The target is the HTH-type transcriptional repressor DasR, from Bacillota.

Target sequence: MEKNQSLHAYIKEELLNRIKTNKYKKGEKIPTELELCEDFGVSRTTIRTALNQLTLEGYLNRHQGRGTFVADQKVKQTLSQTVKRYSDQVAIQGKEAEITVLDIQVIPANEYIEHSLDVSLNDPIQRVERVRKANMEPTQYEISYIPWNVAPGITKTQAESSLYAALKEEFQVHIAKTIEHVEITLADERASSHLNCEQGAPCFYIETVAENEKGEKVEYSRAFFRGDKTNFVIERNYPFENNL

Starting nanobody, numbered sequentially along the chain: DVQLVESGGGLVQPGGSLRLSCAASGRTFSKQIFGWFRQAPGKAREFVVAINPEGDIYDAVSLEGRFTISRDNAKNTVYLQINSLRPEDTAVYYCASYEPPRGSKIPSRFAKEYWGQGTLVTVSS

Predicted structure:
Amino acid sequence: MEKNQSLHAYIKEELLNRIKTNKYKKGEKIPTELELCEDFGVSRTTIRTALNQLTLEGYLNRHQGRGTFVADQKVKQTLSQTVKRYSDQVAIQGKEAEITVLDIQVIPANEYIEHSLDVSLNDPIQRVERVRKANMEPTQYEISYIPWNVAPGITKTQAESSLYAALKEEFQVHIAKTIEHVEITLADERASSHLNCEQGAPCFYIETVAENEKGEKVEYSRAFFRGDKTNFVIERNYPFENNL
Amino acid sequence: DVQLVESGGGLVQPGGSLRLSCAASGRTFSKQIFGWFRQAPGKAREFVVAINPEGDIYDAVSLEGRFTISRDNAKNTVYLQINSLRPEDTAVYYCASYEPPRGSKIPSRFAKEYWGQGTLVTVSS
């Protein structure tokens, strides 16, 4: 395949642009295949291919006998080697981001926290509870555990902007590594309440341990992501063999 | 460096009250975070309460609000008010302060901690 863009890829991008600029609004029926053929001057097969790709990518929904409609867009979360602010990722997708701190408490480390953070039993741990929203819709419920001596006195304002940025800027804690364990789970009572979903709704569940440059564990978190509001994107580059 | 000296400990009856003081030396009292810890005989040191420069208070969940911290920047002193004393509150009480390593070009791992020598509180059984 040469560098020339295929006709269906061109049409796909144009239709996507119409969705992104609200020429086709969320929930709105788009023109029929025939109407699009006439508009673009192309074959039905070309239009169908573009529409099928947009549907597979989650931008459109097909309703039997009723037409094709603009879908609700999930919030994309990039799993990458760089730490990025939630608000920046949501803004790039044309959505309004918000982080609400529900509570900050100091608790004694239990055995699970002791193991997860390599702290002593009963060490003071800041338990920071947050909800992340996109366009006013809750998408993520997170509980972060940070030893007191790592970052004493984390404020709500710091946690509302970016916790990792606050750790770096206010407490000189430099995150060098995170280990994330991703599972599928069902929302419990607390997660469903804060995510505004039913108990038992499917969620991504991510446990994260963050380490500084010396390999010391500085933050442990548990996060619930609404499965119907989030997709995770992993991009891998496979260089030709001379990088081995 | 910061030096911290606790005072006000002693023997008290159950249900009584006690006020501990922590006199702090150093040039940056108003900018520091202060906390109280306690260590009962045979037990690990545990967090009681802390206060930041803005006056925000961080309580240990398990202590039922019986412990109140305050600061007096004019006297460079931090206080711990202990109410409704119980025999299980018998412990050595320690004052601590914390300075994050602001402006350092060399990354630091944790906030710098300073500790007092402690003051003994005994609640008769």
């Amino acid at each position: 395949m040469e560098k020339n863009q295929s006709l269906h890829a061109y049409i796909k991008e144009e239709l996507l642009n119409r969705i992104k600029t609200n020429k086709y609004k969320k929930g709105e029926k788009i023109p029929t295949e025939l109407e699009l053929c006439e508009d673009f001057g192309v074959s039905r097969t070309t239009i169908r291919t573009a529409l099928n790709q947009l549907t597979l990518e989650g931008y459109l929904n097909r309703h039997q006998g009723r037409g094709t409609f603009v879908a609700d867009q999930k919030v994309k979360q990039t799993l990458s080697q760089t730490v990025k602010r939630y608000s920046d990722q949501v803004a790039i997708q044309g959505k309004e981001a918000e982080i609400t701190v529900l509570d900050i408490q100091v608790i004694p480390a239990n055995e699970y926290i002791e193991h997860s953070l390599d702290v002593s039993l009963n060490d003071p741990i800041q338990r920071v509870e947050r909800v992340r929203k996109a366009n006013m819709e809750p998408t993520q419920y997170e509980i972060s555990y940070i030893p007191w001596n790592v970052a004493p006195g984390i404020t709500k304002t710091q946690a509302e902007s970016s916790l990792y940025a606050a750790l770096k800027e206010e407490f000189q804690v430099h995150i060098a590594k995170t280990i994330e364990h991703v599972e599928i789970t069902l929302a419990d009572e607390r997660a469903s309440s804060h995510l505004n979903c039913e108990q038992g709704a499917p969620c991504f569940y991510i446990e994260t341990v963050a380490e500084n440059e010396k390999g010391e564990k500085v933050e442990y978190s548990r996060a619930f992501f609404r499965g119907d509001k989030t997709n995770f994107v992993i991009e891998r580059n496979y260089p030709f063999e001379n990088n081995l | 460096d910061v030096q911290l000296v606790e005072s006000g400990g002693g023997l008290v009856q159950p249900g009584g009250s006690l006020r501990l003081s922590c006199a702090a030396s150093g040039r940056t009292f108003s900018k520091q975070i202060f906390g109280w810890f306690r260590q009962a005989p045979g037990k690990a040191r545990e967090f009681v309460v802390a206060i930041n420069p803005e006056g925000d208070i961080y309580d240990a969940v398990s202590l039922e609000g019986r412990f109140t911290i305050s600061r007096d920047n004019a006297k460079n002193t931090v206080y711990l008010q202990i109410n409704s004393l119980r025999p299980e509150d018998t412990a050595v009480y320690y004052c601590a302060s914390y300075e994050p390593p602001r402006g350092s070009k060399i990354p630091s791992r944790f906030a710098k901690e300073y500790w007092g020598q402690g003051t003994l509180v005994t609640v008769s059984s």

All structures and changes in binding described here are computational predictions, and none has been confirmed by experiment.

## Round 1: Tyr98Ala

The nanobody's Tyr98, in CDR3, lies against Trp148 and Pro152 of the target. With alanine in its place, predicted affinity decreases, and the variant cannot be placed on the target with confidence. A methyl group probably cannot cover the surface that the aromatic ring shares with these two nonpolar residues.

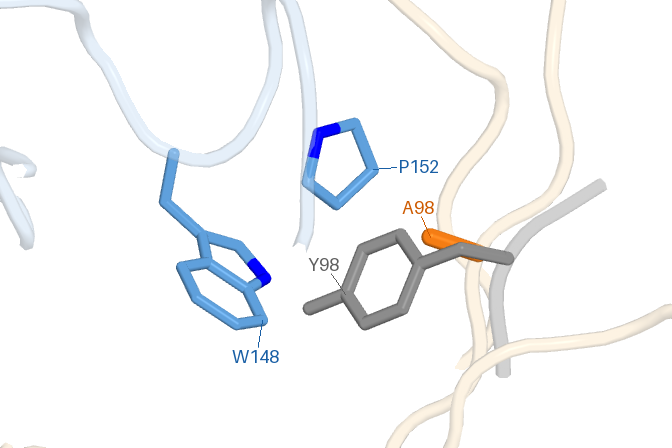
Tyr98Ala beside Trp148 and Pro152, with the old side chain in gray, the new one in orange and the target's residues in blue. Only one of the repeated predictions is pictured each time, with dashes for its possible hydrogen bonds; the text follows the consensus of the predictions, so the two can differ.

## Round 2: Ala50Trp

Ala50, in CDR2 of the unchanged starting design, also touches the target's Trp148. Substituting tryptophan makes a far poorer predicted binder, with no reliable binding geometry. If a side chain as short as alanine already reaches Trp148, there is likely no room for an indole ring.

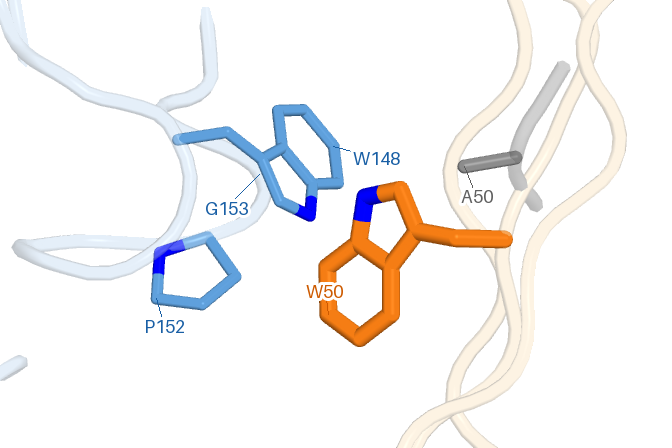
Ala50Trp with the target's Trp148, Pro152 and Gly153.

## Round 3: Tyr98Arg

Arginine now replaces Tyr98, the ring that meets the target's Trp148 and Pro152. The variant ranks lower than the starting design, and its position on the target is uncertain. Arginine has ample length, but its flexible, charged side chain seems a poor substitute for an aromatic ring on this nonpolar patch.

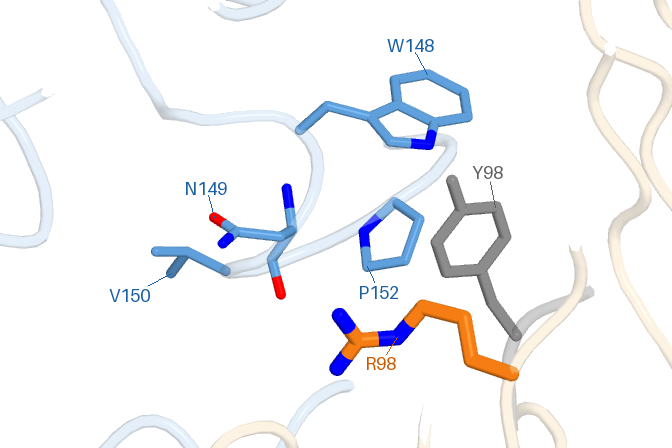
Tyr98Arg laid onto the earlier design's pose, near the target's Trp148, Asn149, Val150 and Pro152.

## Round 4: Tyr58Pro

Tyr58, in CDR2, rests against the target's Trp148 and Gly153 and forms a hydrogen bond to the Gly153 backbone. With proline here, predicted affinity decreases sharply and no trustworthy complex emerges. Proline removes both the aromatic ring and the hydroxyl, and it also constrains the nanobody's backbone. Any of these could contribute.

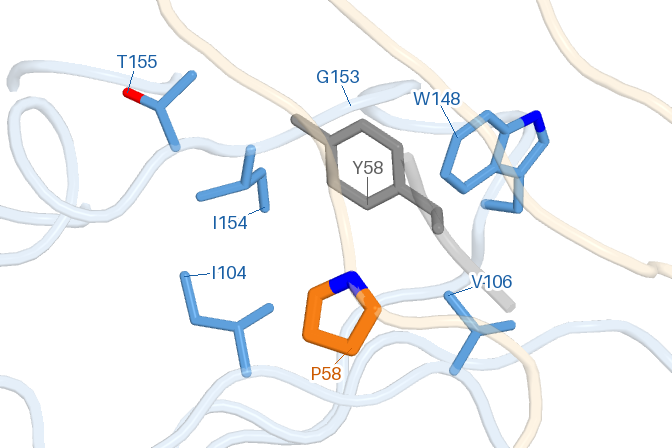
Tyr58Pro with the target's Ile104, Val106, Trp148, Gly153, Ile154 and Thr155.

## Round 5: Tyr98Gly and Ala111Met

Both substitutions fall in CDR3, where Tyr98 contacts the target's Trp148 and Pro152, and Ala111 also touches Pro152. The pair ranks far lower than the starting design, and the model cannot settle on a binding mode. Glycine strips away the ring, while methionine may crowd Pro152, but their separate effects are unknown.

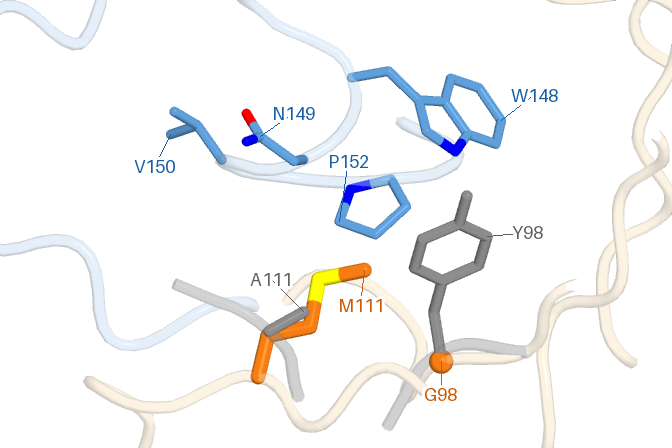
Ala111Met and Tyr98Gly laid onto the earlier design's pose, by the target's Trp148, Asn149, Val150 and Pro152.

## Round 6: Asn52Lys and Ser108Tyr

Asn52 in CDR2 only grazes the target's Thr155, and Ser108 in CDR3 makes similarly faint contact with Gln172. Changing them to lysine and tyrosine gives a much poorer predicted binder that lacks a dependable pose. Such light contacts do not explain so large a loss. Either larger side chain might clash or disturb its loop, and the starting design remains the best design so far.

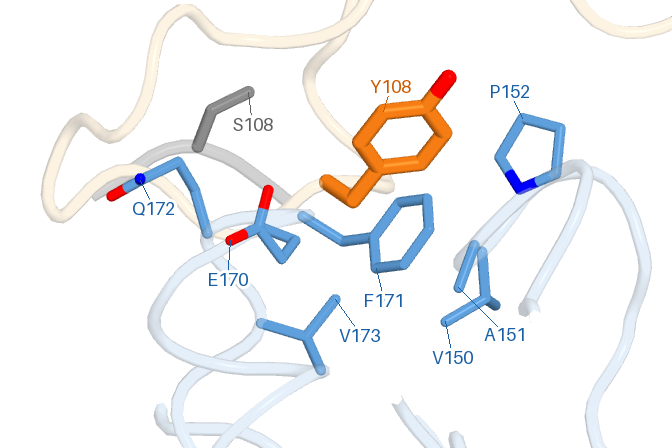
Ser108Tyr laid onto the earlier design's pose, with the target's Val150 to Pro152 and Glu170 to Val173.

## Round 7: Tyr58Phe

This substitution removes just the hydroxyl from Tyr58, which contacts the target's Trp148 and Gly153 and hydrogen-bonds to the backbone of the latter. Predicted affinity increases, making this the best design so far.

Phe58 keeps the contacts with Trp148 and Gly153 and also reaches the target's Ile154. The hydrogen bond appears dispensable, perhaps because it does not repay the cost of taking a hydroxyl out of water. Together with the proline result, this suggests that the ring is the valuable part.

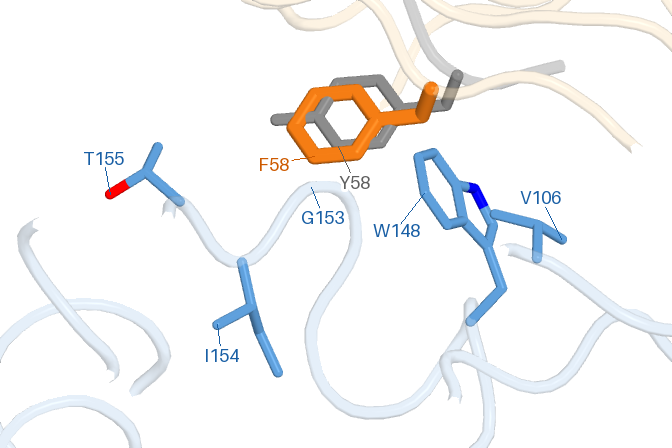
Tyr58Phe among the target's Val106, Trp148, Gly153, Ile154 and Thr155.

## Round 8: Ala50Met

In the Phe58 design, methionine replaces Ala50, the small residue against the target's Trp148. The variant ranks far lower and has no convincing placement on the target. Methionine is nonpolar and more adaptable than tryptophan, yet it too brings a large loss, which points to limited space at this position.

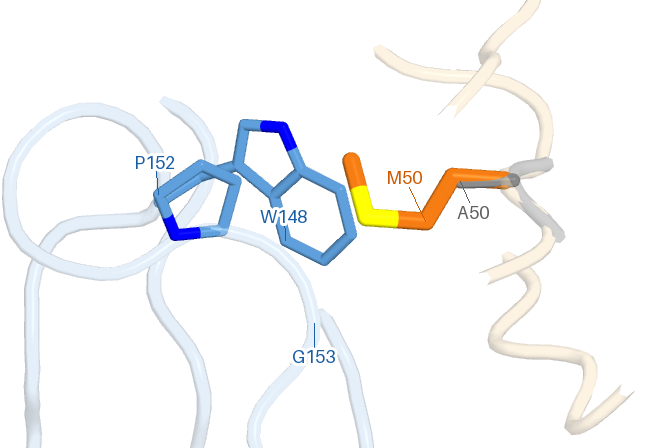
Ala50Met laid onto the earlier design's pose, next to the target's Trp148, Pro152 and Gly153.

## Round 9: Arg102Thr and Arg109Ser

Two CDR3 arginines change together. Arg102 forms a salt bridge with the target's Glu170. Arg109, which paired with the target's Glu216 in the starting design, now only brushes that residue and Asn212. The double variant is a better predicted binder, and both substitutions are carried forward.

Thr102 lightly touches the target's Gln172, and Ser109 makes no lasting contact. Elsewhere, the nanobody's Ile106 gains contact with Glu213, while Phe58 loses Ile154. Exposed salt bridges often contribute little, and shorter side chains may let CDR3 settle more comfortably. Neither substitution can be credited alone.

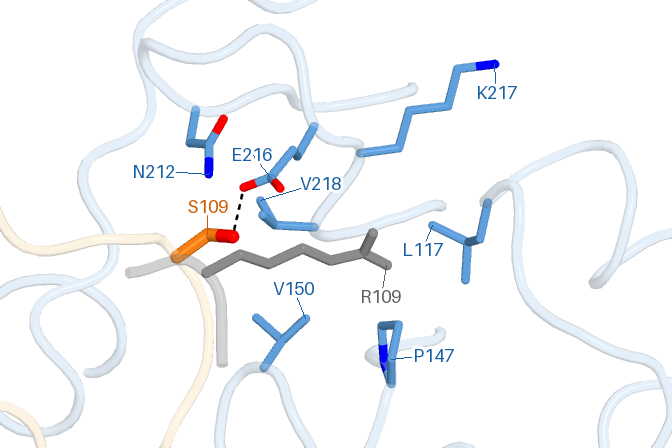
Arg109Ser with the target's Leu117, Pro147, Val150, Asn212, Glu216, Lys217 and Val218.

## Round 10: Gly103Pro

Gly103, in CDR3, sits just within reach of the target's Gln172. With proline, the design ranks about level with the best design so far, so glycine stays. Pro103 makes fuller contact with Gln172, but the nanobody's Ile106 loses its contact with Glu213. The two changes may offset each other.

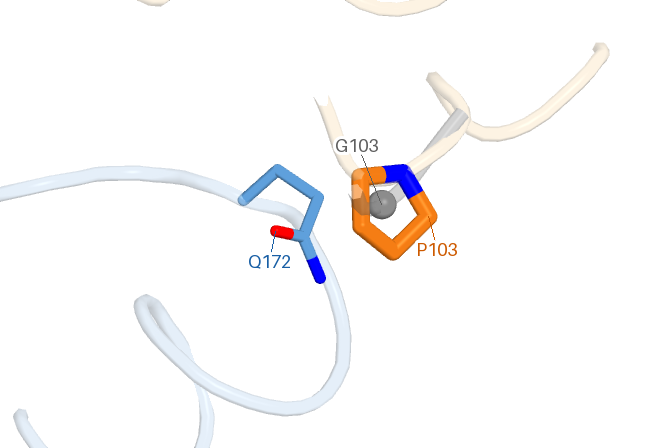
Gly103Pro beside the target's Gln172.

## Round 11: Pro100Ile

Pro100, in CDR3, has no persistent contact with the target. Replacing it with isoleucine increases predicted affinity, and the variant becomes the best design so far.

Ile100 lies against Phe171, in a helix of the target. A branched hydrocarbon side chain suits that aromatic surface, and the new contact is the likely source of the gain, though removing proline may also relax the loop. The gain comes even as the nanobody's Ile33 loosens from Pro152 and its Pro101 from Gln172.

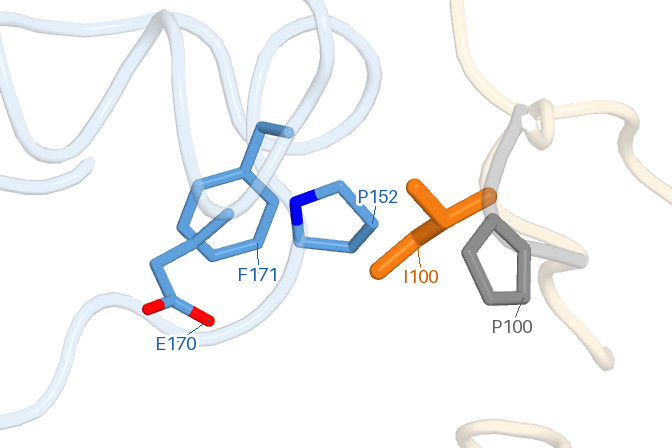
Pro100Ile with the target's Pro152, Glu170 and Phe171.

## Round 12: Ile33Val

Ile33, in CDR1, now only skims the target's Trp148 and Pro152. Shortening it to valine leaves predicted affinity essentially unchanged, and isoleucine is kept. Val33 makes the same faint contacts, so the extra carbon seems to add little. A backbone hydrogen bond between the nanobody's Val61 and the target's Val106 disappears without evident cost.

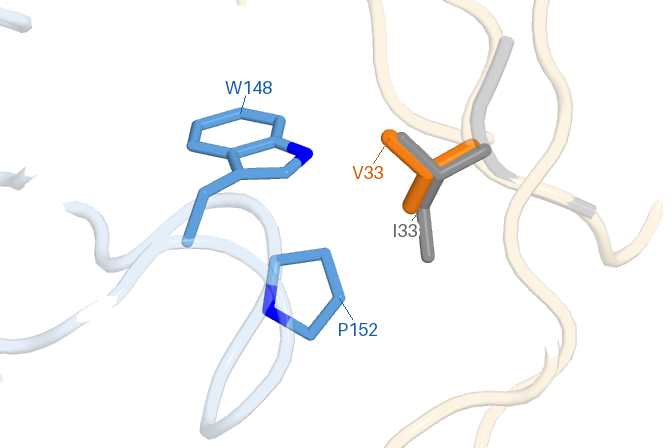
Ile33Val near the target's Trp148 and Pro152.

## Round 13: Phe110Tyr

Phe110, in CDR3, nestles among the target's Asn149, Val150, Glu216 and Val218. The tyrosine variant is a comparable predicted binder and is not adopted. Tyr110 loses Val218 but keeps the other contacts. The shared aromatic ring probably does the work, with the hydroxyl bringing no net benefit.

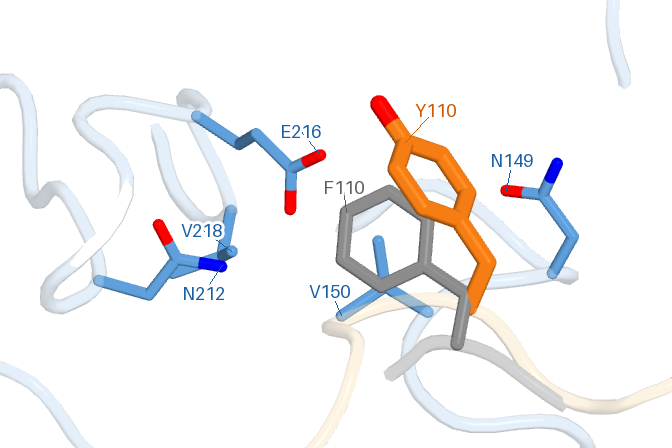
Phe110Tyr among the target's Asn149, Val150, Asn212, Glu216 and Val218.

## Round 14: Ile33Pro

Proline replaces Ile33 and its light contacts with the target's Trp148 and Pro152. Predicted affinity decreases, so isoleucine stays.

Pro33 actually sits more firmly against Pro152, while the nanobody's Phe58 regains Ile154 and Pro101 regains Gln172. However, the framework residue Phe47 loses Trp148, and Val61 loses its backbone bond to Val106. That bond also went missing with valine at no apparent cost, so a likelier cause is that proline strains the backbone or shifts the fit around Trp148. Added contacts do not guarantee a higher rank.

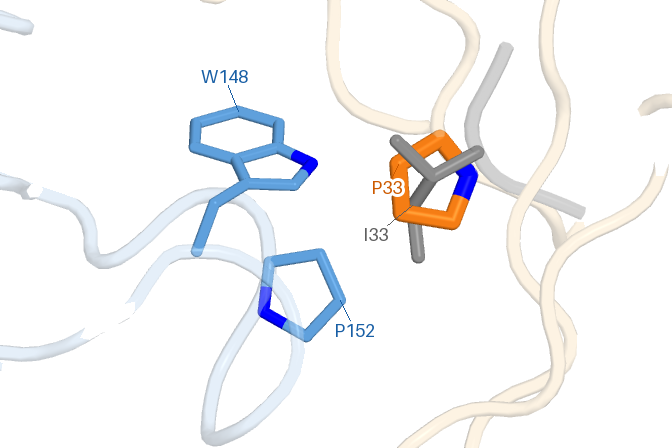
Ile33Pro next to the target's Trp148 and Pro152.

## Round 15: Glu113Asn

Glu113, in CDR3, makes only glancing contact with the target's Asn149. With asparagine the ranking hardly moves, and the substitution is not carried forward. Asn113 has no stable contact, and the backbone bond from the nanobody's Val61 to the target's Val106 again drops out. The negative charge at this peripheral position appears to matter little.

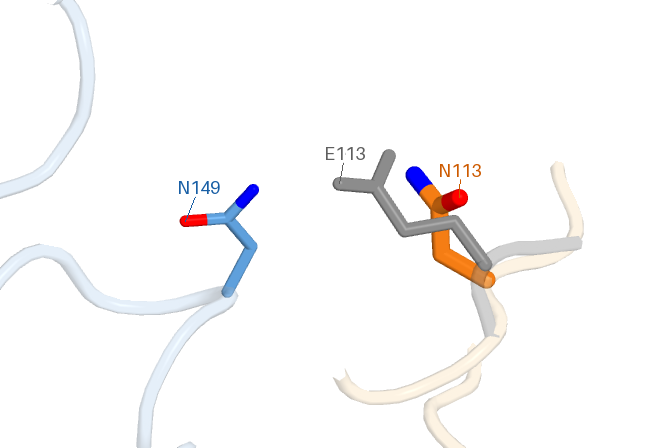
Glu113Asn near the target's Asn149.

## Round 16: Ile100Met

Methionine replaces Ile100, the CDR3 residue against the target's Phe171. Predicted affinity stays about the same, and isoleucine is retained.

Met100 touches both Phe171 and Pro152. Elsewhere, the nanobody's Ile33 closes on Pro152 and Ile106 meets Gln172, while Pro107 loses the target's Lys214. The position seems to need a nonpolar side chain that reaches Phe171, with some freedom in its shape.

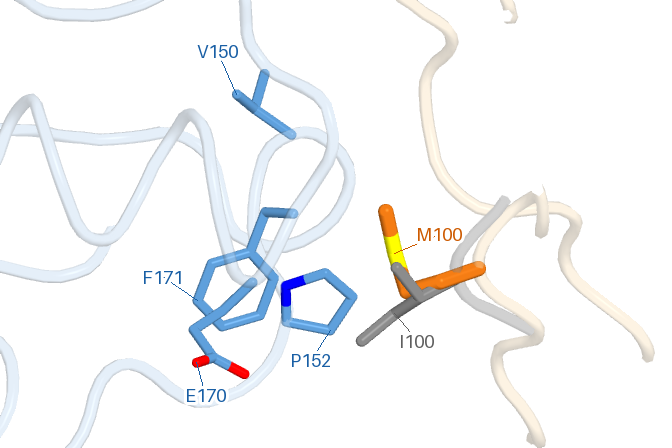
Ile100Met with the target's Val150, Pro152, Glu170 and Phe171.

## Round 17: Ile33Leu and Tyr98Leu

Leucine replaces both Ile33, which grazes the target's Trp148 and Pro152, and Tyr98, which rests firmly against them. The result is a far poorer predicted binder whose pose is unresolved. Losing the aromatic ring is a plausible cause, given the other substitutions at position 98, but Leu33 may also contribute.

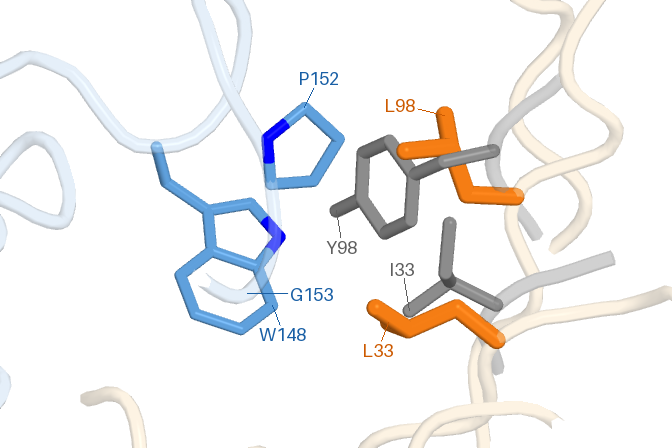
Ile33Leu and Tyr98Leu with the target's Trp148, Pro152 and Gly153.

## The final design

The best design overall comes from round 11 and carries Tyr58Phe, Pro100Ile, Arg102Thr and Arg109Ser. It ranks far higher than the starting design, and its interface is predicted with confidence.

Final sequence: DVQLVESGGGLVQPGGSLRLSCAASGRTFSKQIFGWFRQAPGKAREFVVAINPEGDIFDAVSLEGRFTISRDNAKNTVYLQINSLRPEDTAVYYCASYEIPTGSKIPSSFAKEYWGQGTLVTVSS

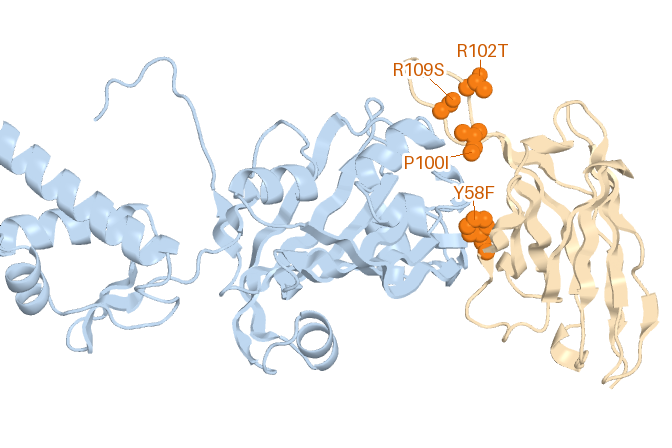
The whole final complex, with the target in pale blue, the nanobody in pale orange and the side chains that differ from the start as orange spheres.

## What the predictions favor against this target

The interface centers on the target's Trp148 and Pro152. The nanobody's Phe47, Ala50, Phe58 and Tyr98 surround Trp148, while Tyr98 and Ala111 meet Pro152. Here the predictions favor keeping tyrosine at 98, a small residue at 50, and an aromatic ring at 58, where phenylalanine ranks above tyrosine.

In CDR3, they favor a nonpolar side chain at 100 that reaches the target's Phe171, with isoleucine and methionine about equal. Either phenylalanine or tyrosine serves at 110, beside the target's Asn149 and Val150. Threonine at 102 and serine at 109 are preferred, as a pair, to the original arginines, so salt bridges to the target's Glu170 and Glu216 appear unnecessary.

Other modelled contacts are not tested in isolation. The nanobody's Ile106, Pro107 and Ser108 engage the target's Glu213 and Lys214, with Ser108 supplying hydrogen bonds, and Ala111 forms a backbone hydrogen bond with Asn149. In the framework, Phe37 and Phe47 meet the target's Pro124, Ala44 touches Asn122, and Val61 lies along the strand from Gln105 to Ile107.

The predictions argue against bulk at 50, proline at 33 or 58, and small or positively charged residues at 98. They also disfavor the pairings Asn52Lys with Ser108Tyr, Tyr98Gly with Ala111Met, and Ile33Leu with Tyr98Leu. Valine at 33, proline at 103 and asparagine at 113 are tolerated but bring no predicted gain.